Scientist: A phenylalanine in a target loop, ringed by binder side chains, marks this site on actin-related protein 2/3 complex subunit 3 from Dikarya.

The target sequence is MPAYHSTFPVDPNTDRMVGNFALLPLNTKFRGPAYPSNSDYDIIDECLDLFRANSFFKNFEIKSPADRVLIYGILFINDCLAHLKITTSFNEAVKVLTNVALDNFTLPGTPGFPLNNVYQVPVQDHNSMDLLKTYIQQFRQELAMRLLERVYSSTDSKEYPSKFWLAFTRRRFMNKSL

The starting design, a 75-residue helical minibinder, is MSSRLSPREIERLRREALREDRRELAENPEEFLAPFREGDEELSPEEEERRIREFAEELWRDVLRVYRYRQRRRR

Predicted complex (target, then binder):
């Protein structure tokens, strides 16, 4: 069965881009450059919905520009889950994932980023790269908080994480180890 | 076929996804079922099968949300 791809349309000629990375709209209260979405479902929701379903595929072929944002979100969800254990309380998880989201991060398309072969960014254009950095900061903060809700909402007390999410704490998307 | 997925097509996609995801989960039970083990106690074959089925159903619910959004989206 083929991998699940993003459903968000992107026209690279008219939509907001930094290189081949689409600055898709976000429904978020975190400050940053993203425009609000005209829908109650955004790319962050899609990352969360497609993360586990895509975990079994060994290859992922880019079918549209939105897939590059989906891949980033999947990699970030992997990173977040790697910081959680079945014993991590909700209050601890809020602190941990907030720290993960705010930590320094490597930009896609720059040295050291995994799966870099699918990203092309204008590294010498400082304004574009600052825009990308601030977009991804906003994206990471919102995704971390919504992941927290997904992981902790399925138990009666909401105190401990879903085992169905923690099954993926050791999973690495594509395992390309670059 | 229409641009909209019919209930029959959704059910076909569901059956296919459940079959394939259950197979993948069953091939890696040490990895995916580790959170359900208490101490060193192994899951019974019946408990293992139940958890795999629950797992695959959760994965389908995720994908179904994507399909439902896609069908709601109009330009």

Colleague: Every structure and binding outcome here comes from computation rather than experiment.

Scientist: Binder Glu20, in helix 1, only grazes target Met1. Would p.Glu20Ile hurt the binder's grip?

Colleague: No, predicted binding holds steady. Isoleucine settles against Met1, while binder Tyr69 loses contact with target Phe8. The extra hydrophobic contact seems to buy little, and the start remains the running best.

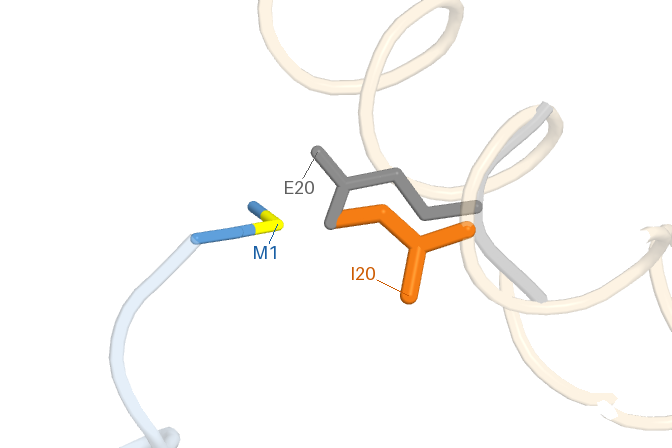
The substitution p.Glu20Ile beside target Met1, with the old side chain gray, the new one orange and target residues blue. Only one of the repeated predictions is pictured each time, with dashes for its possible hydrogen bonds; only those that persist from model to model count as bonds in the text.

Scientist: In helix 3, binder Glu54 rests on target Phe164, and binder Arg70 on target Thr7. Is combining p.Glu20Ala, p.Glu54Asp and p.Arg70Phe bad news?

Colleague: Neither good nor bad, by prediction, so it is not carried forward. Ala20 and Asp54 only brush target Met1 and Phe164 respectively, while Phe70 keeps the Thr7 contact. None of the three original side chains appears essential.

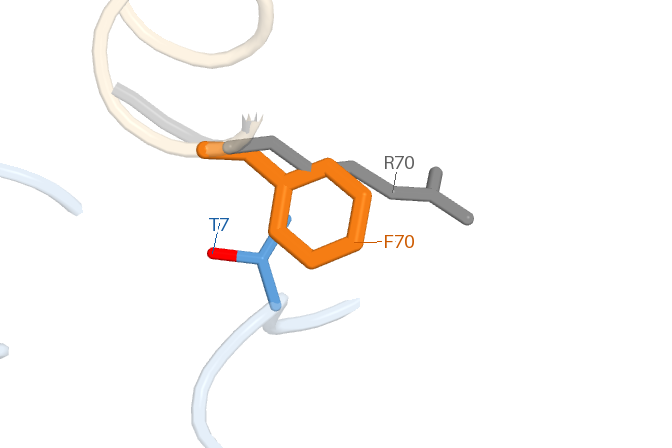
The substitution p.Arg70Phe beside target Thr7.

Scientist: Binder Ala17 skims target Met1 and Tyr4. Binder Glu58 forms a salt bridge with target Arg52 and leans on Phe164, while binder Arg72 pairs with target Asp40. Is a mutant with p.Ala17Val, p.Glu58Tyr and p.Arg72Lys harmful or helpful?

Colleague: Very harmful, the prediction suggests, and no reliable bound arrangement emerges. Trading the charged partner of Arg52 for a bulky ring could be responsible, but the three substitutions cannot be separated.

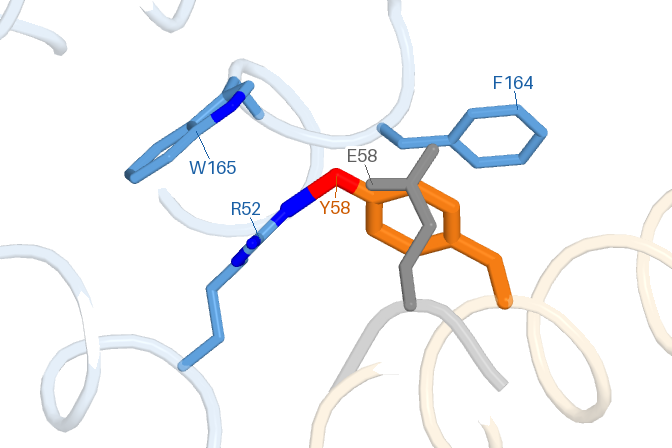
The substitution p.Glu58Tyr with target Arg52, Phe164 and Trp165.

Scientist: Binder Leu25 touches that loop phenylalanine, target Phe56. Binder Asp62, like Glu58, pairs with target Arg52, though it also lies against the similarly charged Asp49. Give me a call on p.Leu25Val, p.Glu58Lys and p.Asp62Trp together: keep, cut, or indifferent?

Colleague: Cut; predicted binding worsens sharply, and the binder cannot be placed with confidence. Target Arg52 loses both acidic partners and would face a lysine, a plausible cause, although the shorter valine may also matter.

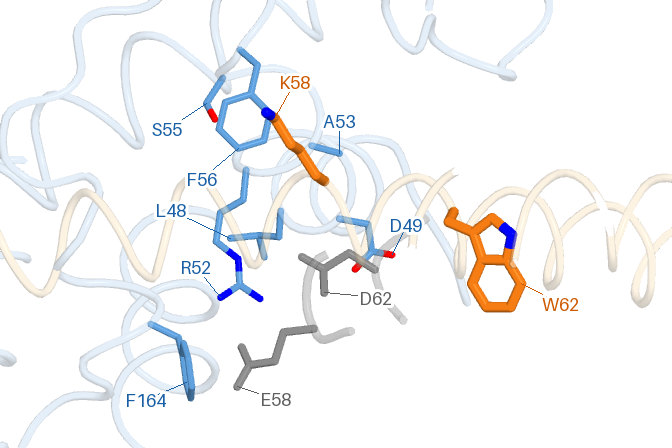
The substitutions p.Asp62Trp and p.Glu58Lys, laid onto the earlier pose, with target Leu48, Asp49, Arg52, Ala53, Ser55, Phe56 and Phe164.

Scientist: Binder Arg73, late in helix 3, lies against target Thr7 and hydrogen-bonds to its backbone. Summarise the binding consequence of p.Arg73Asp.

Colleague: Essentially unaltered binding is predicted. Binder Asp73 and Arg72 both hydrogen-bond to target Ser39, perhaps offsetting the lost Thr7 contact and Tyr69's departure from target Phe8. The running best stays.

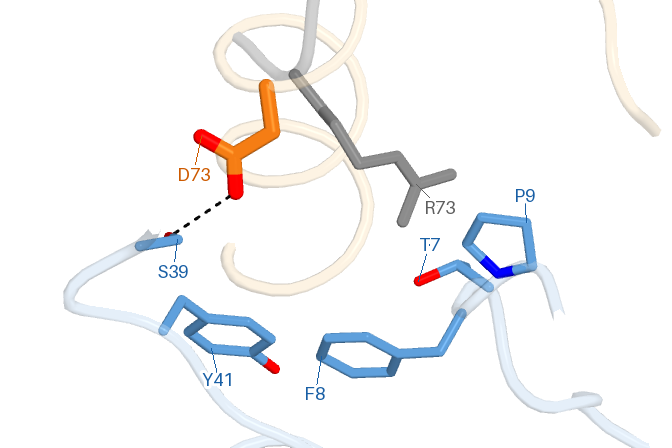
The substitution p.Arg73Asp with target Thr7, Phe8, Pro9, Ser39 and Tyr41.

Scientist: Binder Tyr69, also in helix 3, nestles against target Phe8 and Tyr41. Would p.Tyr69Glu hurt the grip?

Colleague: Yes, it is expected to weaken binding greatly, leaving no trustworthy pose. Those aromatic residues probably prefer a ring to a carboxylate, which is costly to remove from water.

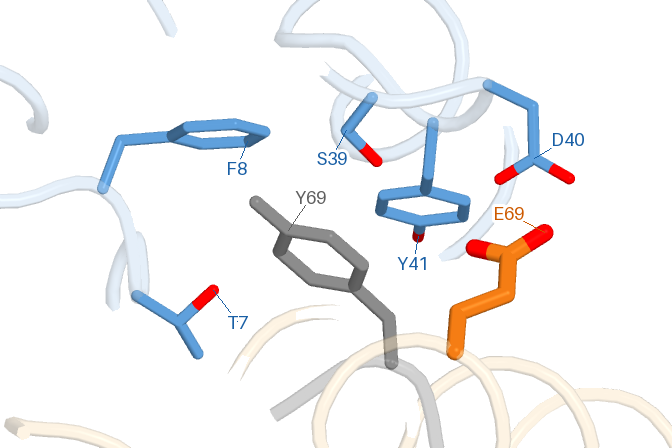
The substitution p.Tyr69Glu, laid onto the earlier pose, with target Thr7, Phe8, Ser39, Asp40 and Tyr41.

Scientist: Binder Pro35, in helix 2, meets target Lys163, Leu166 and Ala167, while binder Tyr67 hardly reaches target Tyr4. Is it bad news to combine p.Pro35Leu and p.Tyr67Trp with p.Tyr69Trp at that aromatic patch?

Colleague: Yes, very bad news for predicted binding. Leu35 retains only target Ala167, and Trp67 finds no stable partner. Binder Asp21 loses target Phe56, and binder Phe36 loses target Lys163. Trp69 keeps both aromatic neighbours, touches target Ser39 and hydrogen-bonds to Thr7, so the damage may arise around helix 2, though no substitution is isolated.

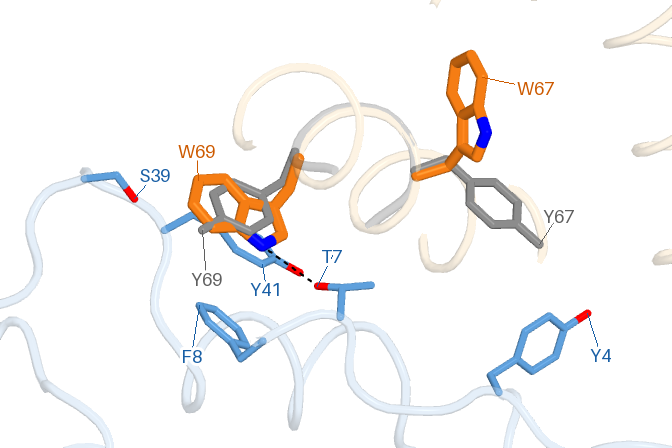
The substitutions p.Tyr69Trp and p.Tyr67Trp with target Tyr4, Thr7, Phe8, Ser39 and Tyr41.

Scientist: Binder Glu24 touches target Phe56; binder Phe32 touches target Phe56, Phe168 and Arg171; and binder Phe55 touches target Phe164, Ala167 and Phe168. Is combining p.Glu24Met, p.Phe32Tyr and p.Phe55Tyr harmful or helpful?

Colleague: Severely harmful, as modelled, with no dependable pose to inspect. One possibility is that the added hydroxyls crowd this hydrophobic cluster or lack hydrogen-bond partners there.

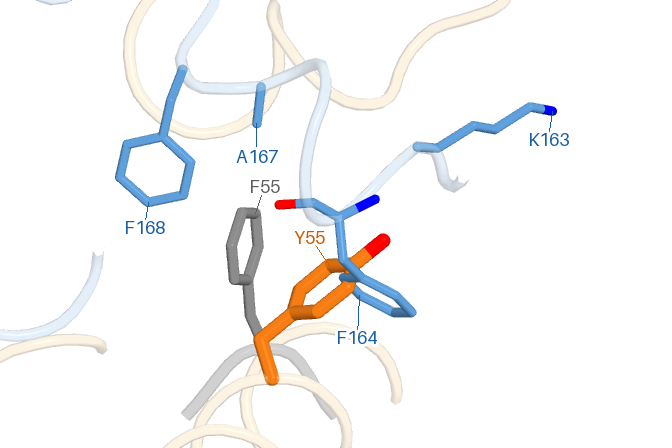
The substitution p.Phe55Tyr, laid onto the earlier pose, with target Lys163, Phe164, Ala167 and Phe168.

Scientist: Back to binder Arg73 and its hold on target Thr7. Your call on p.Arg73Asn: keep, cut, or indifferent?

Colleague: Indifferent; computed binding is flat. Asparagine makes no lasting target contact, which suggests the arginine's hydrogen bond is dispensable.

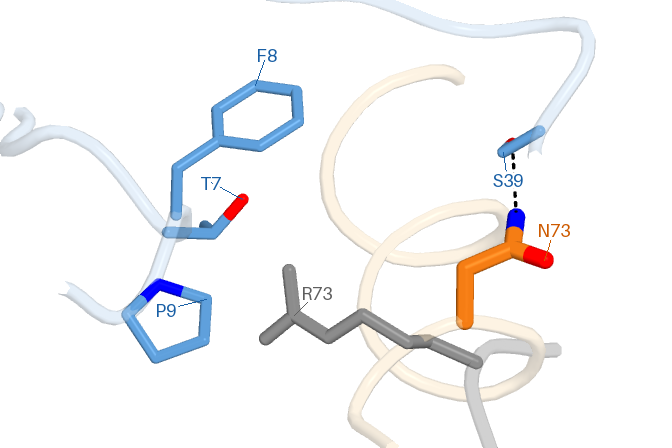
The substitution p.Arg73Asn with target Thr7, Phe8, Pro9 and Ser39.

Scientist: Binder Ala17 lies at the fringe of target Met1 and Tyr4, while binder Glu24 and Phe32 share target Phe56. Summarise the consequence of p.Ala17Met, p.Glu24Gly and p.Phe32His together.

Colleague: Greatly reduced binding is predicted. Met17 reaches target Tyr4, but Gly24 almost lets go of Phe56. His32 keeps target Phe56 and hydrogen-bonds to Arg171, yet loses Phe168. A thinner hydrophobic cluster, or glycine loosening helix 1, could outweigh the gains.

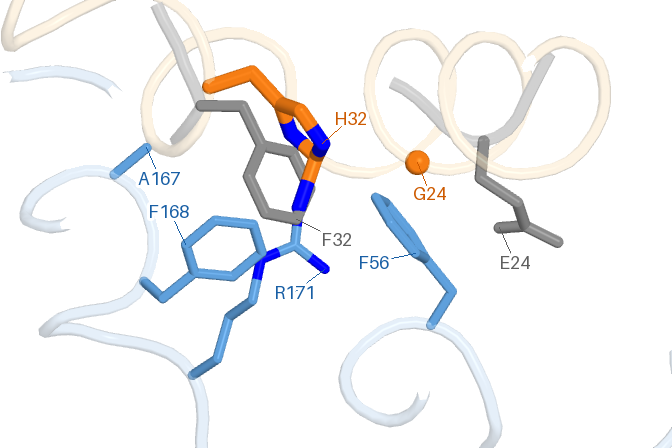
The substitutions p.Phe32His and p.Glu24Gly with target Phe56, Ala167, Phe168 and Arg171.

Scientist: Binder Glu31, in helix 2, forms a salt bridge with target Arg171, while binder Glu54 and Arg70 contact target Phe164 and Thr7 respectively. Would p.Glu31Ser, p.Glu54Ser and p.Arg70Phe hurt the grip?

Colleague: Yes, modelled binding weakens drastically, and the binder's placement becomes uncertain. Since Phe70 is tolerated in another mutant, suspicion falls on the serines, which remove a salt bridge and favor helices less than glutamate does.

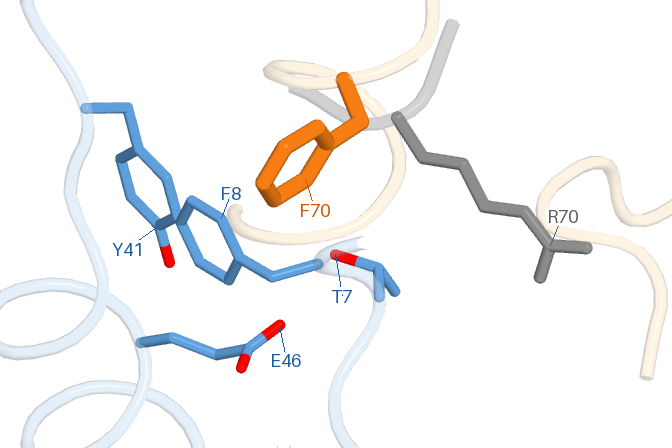
The substitution p.Arg70Phe with target Thr7, Phe8, Tyr41 and Glu46.

Scientist: Is p.Tyr69Phe bad news for the binder's ring against target Phe8 and Tyr41?

Colleague: Neither good nor bad in the prediction. Phenylalanine keeps both contacts. Set beside the glutamate mutant, this suggests that the ring matters and the hydroxyl is optional.

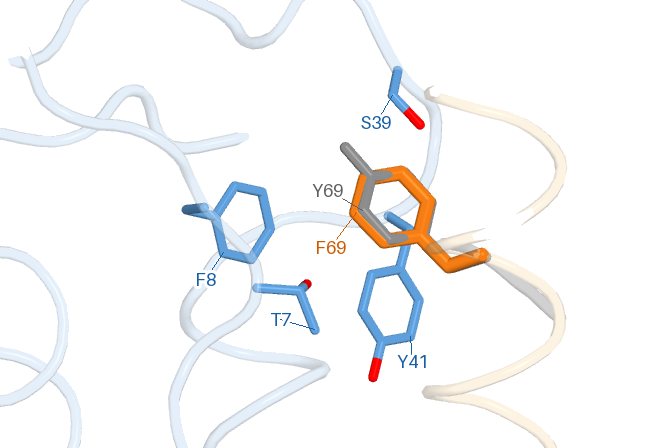
The substitution p.Tyr69Phe with target Thr7, Phe8, Ser39 and Tyr41.

Scientist: Binder Glu24 lies along target Phe56. Is p.Glu24Asp harmful or helpful?

Colleague: Neither, as computed. The shorter acid still reaches Phe56, which may be all that is needed. The start is still the running best.

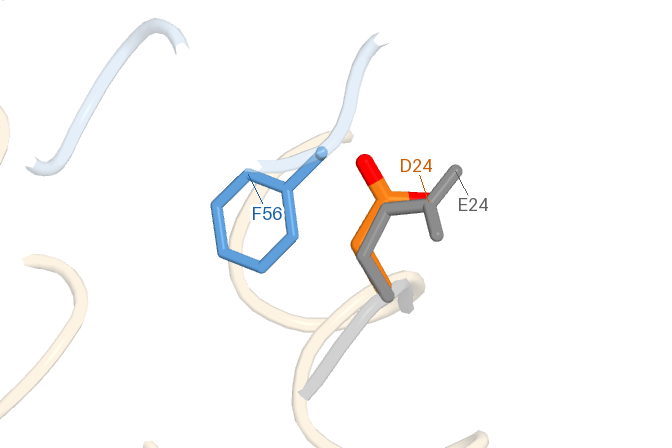
The substitution p.Glu24Asp beside target Phe56.

Scientist: Binder Glu20 has only its glancing contact with target Met1. Give me a call on p.Glu20His: keep, cut, or indifferent?

Colleague: Keep; predicted binding improves, and this becomes the running best. Histidine fits against target Met1, Phe56 and Phe57. Neither isoleucine nor alanine engages those phenylalanines, so ring contact is the likely advantage. Distant contacts shift too: target Phe8 trades binder Tyr69 for Arg73, and binder Arg72 loses its bridge to target Asp40.

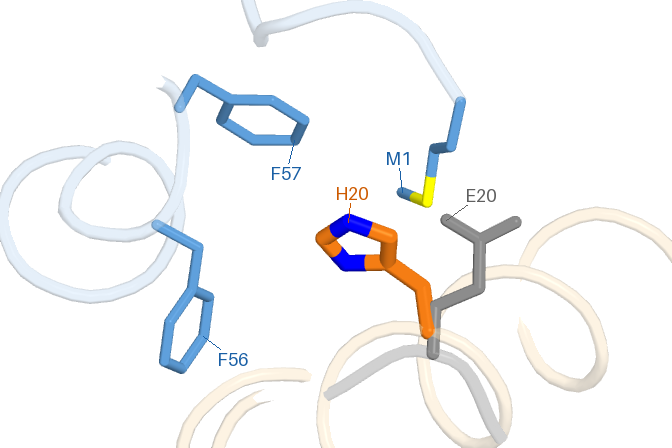
The substitution p.Glu20His with target Met1, Phe56 and Phe57.

Scientist: In that design's helix 3, Phe55 meets target Phe164, Ala167 and Phe168; Glu58 pairs with target Arg52 and touches Phe164; and Leu59 meets target Arg52, Phe56 and Phe168. Summarise the consequence of adding p.Phe55Leu, p.Glu58Gln and p.Leu59Ile.

Colleague: Enhanced binding is predicted, so all three carry forward. Leu55 keeps the same partners, Gln58 replaces the salt bridge with a hydrogen bond, and Ile59 adds target Ala53. Binder Ala34 gains target Arg170, and binder Tyr69 regains target Phe8. The helix may seat better, though no single substitution can take the credit. Position 58 apparently needs no negative charge in this setting.

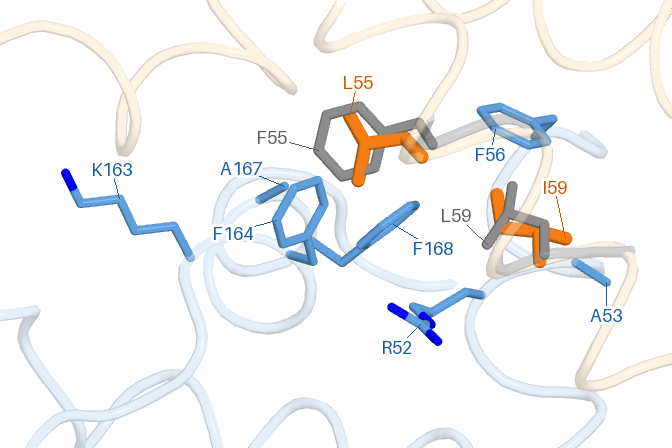
The substitutions p.Leu59Ile and p.Phe55Leu with target Arg52, Ala53, Phe56, Lys163, Phe164, Ala167 and Phe168.

Scientist: Which design is best overall?

Colleague: The one carrying p.Glu20His, p.Phe55Leu, p.Glu58Gln and p.Leu59Ile. It is predicted to bind better than the start, with a confidently modelled interface.

Its sequence is MSSRLSPREIERLRREALRHDRRELAENPEEFLAPFREGDEELSPEEEERRIRELAEQIWRDVLRVYRYRQRRRR

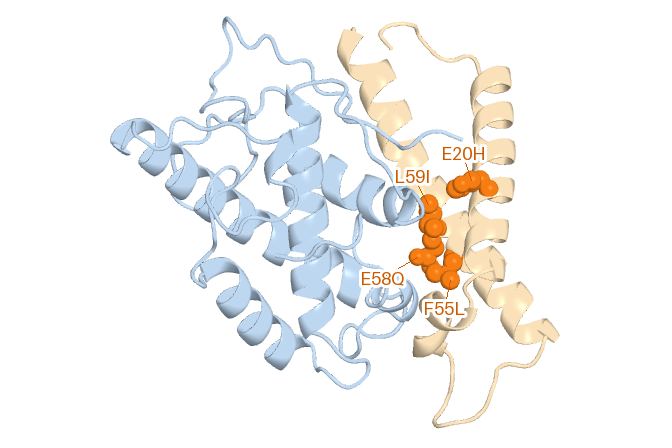
The whole final complex, with the target pale blue, the binder pale orange and side chains that differ from the start as orange spheres.

Scientist: What does this target want from a binder?

Colleague: The predictions favor close-fitting cover over target Phe56, Phe164, Ala167 and Phe168, supplied by the binder's nonpolar Phe32, Pro35, Phe36, Leu55 and Ile59. Binder Asp21, Glu24 and Leu25 help surround Phe56, and histidine at position 20 extends the cover to target Met1 and Phe57.

Beside that patch, they favor polar partners: binder Gln58 and Asp62 for target Arg52, binder Glu31 for target Arg171, and binder Arg65 for target Asp49, though none is tested alone. Binder position 69 suits tyrosine or phenylalanine, while position 73 tolerates different polar residues.

The clearest thing to avoid is an acid at position 69. With less certainty, because those substitutions come in groups, the predictions also disfavor more polar rings at 32 and 55, tyrosine or lysine at 58, tryptophan at 62, replacing Pro35, and putting glycine or serine at helical contact positions.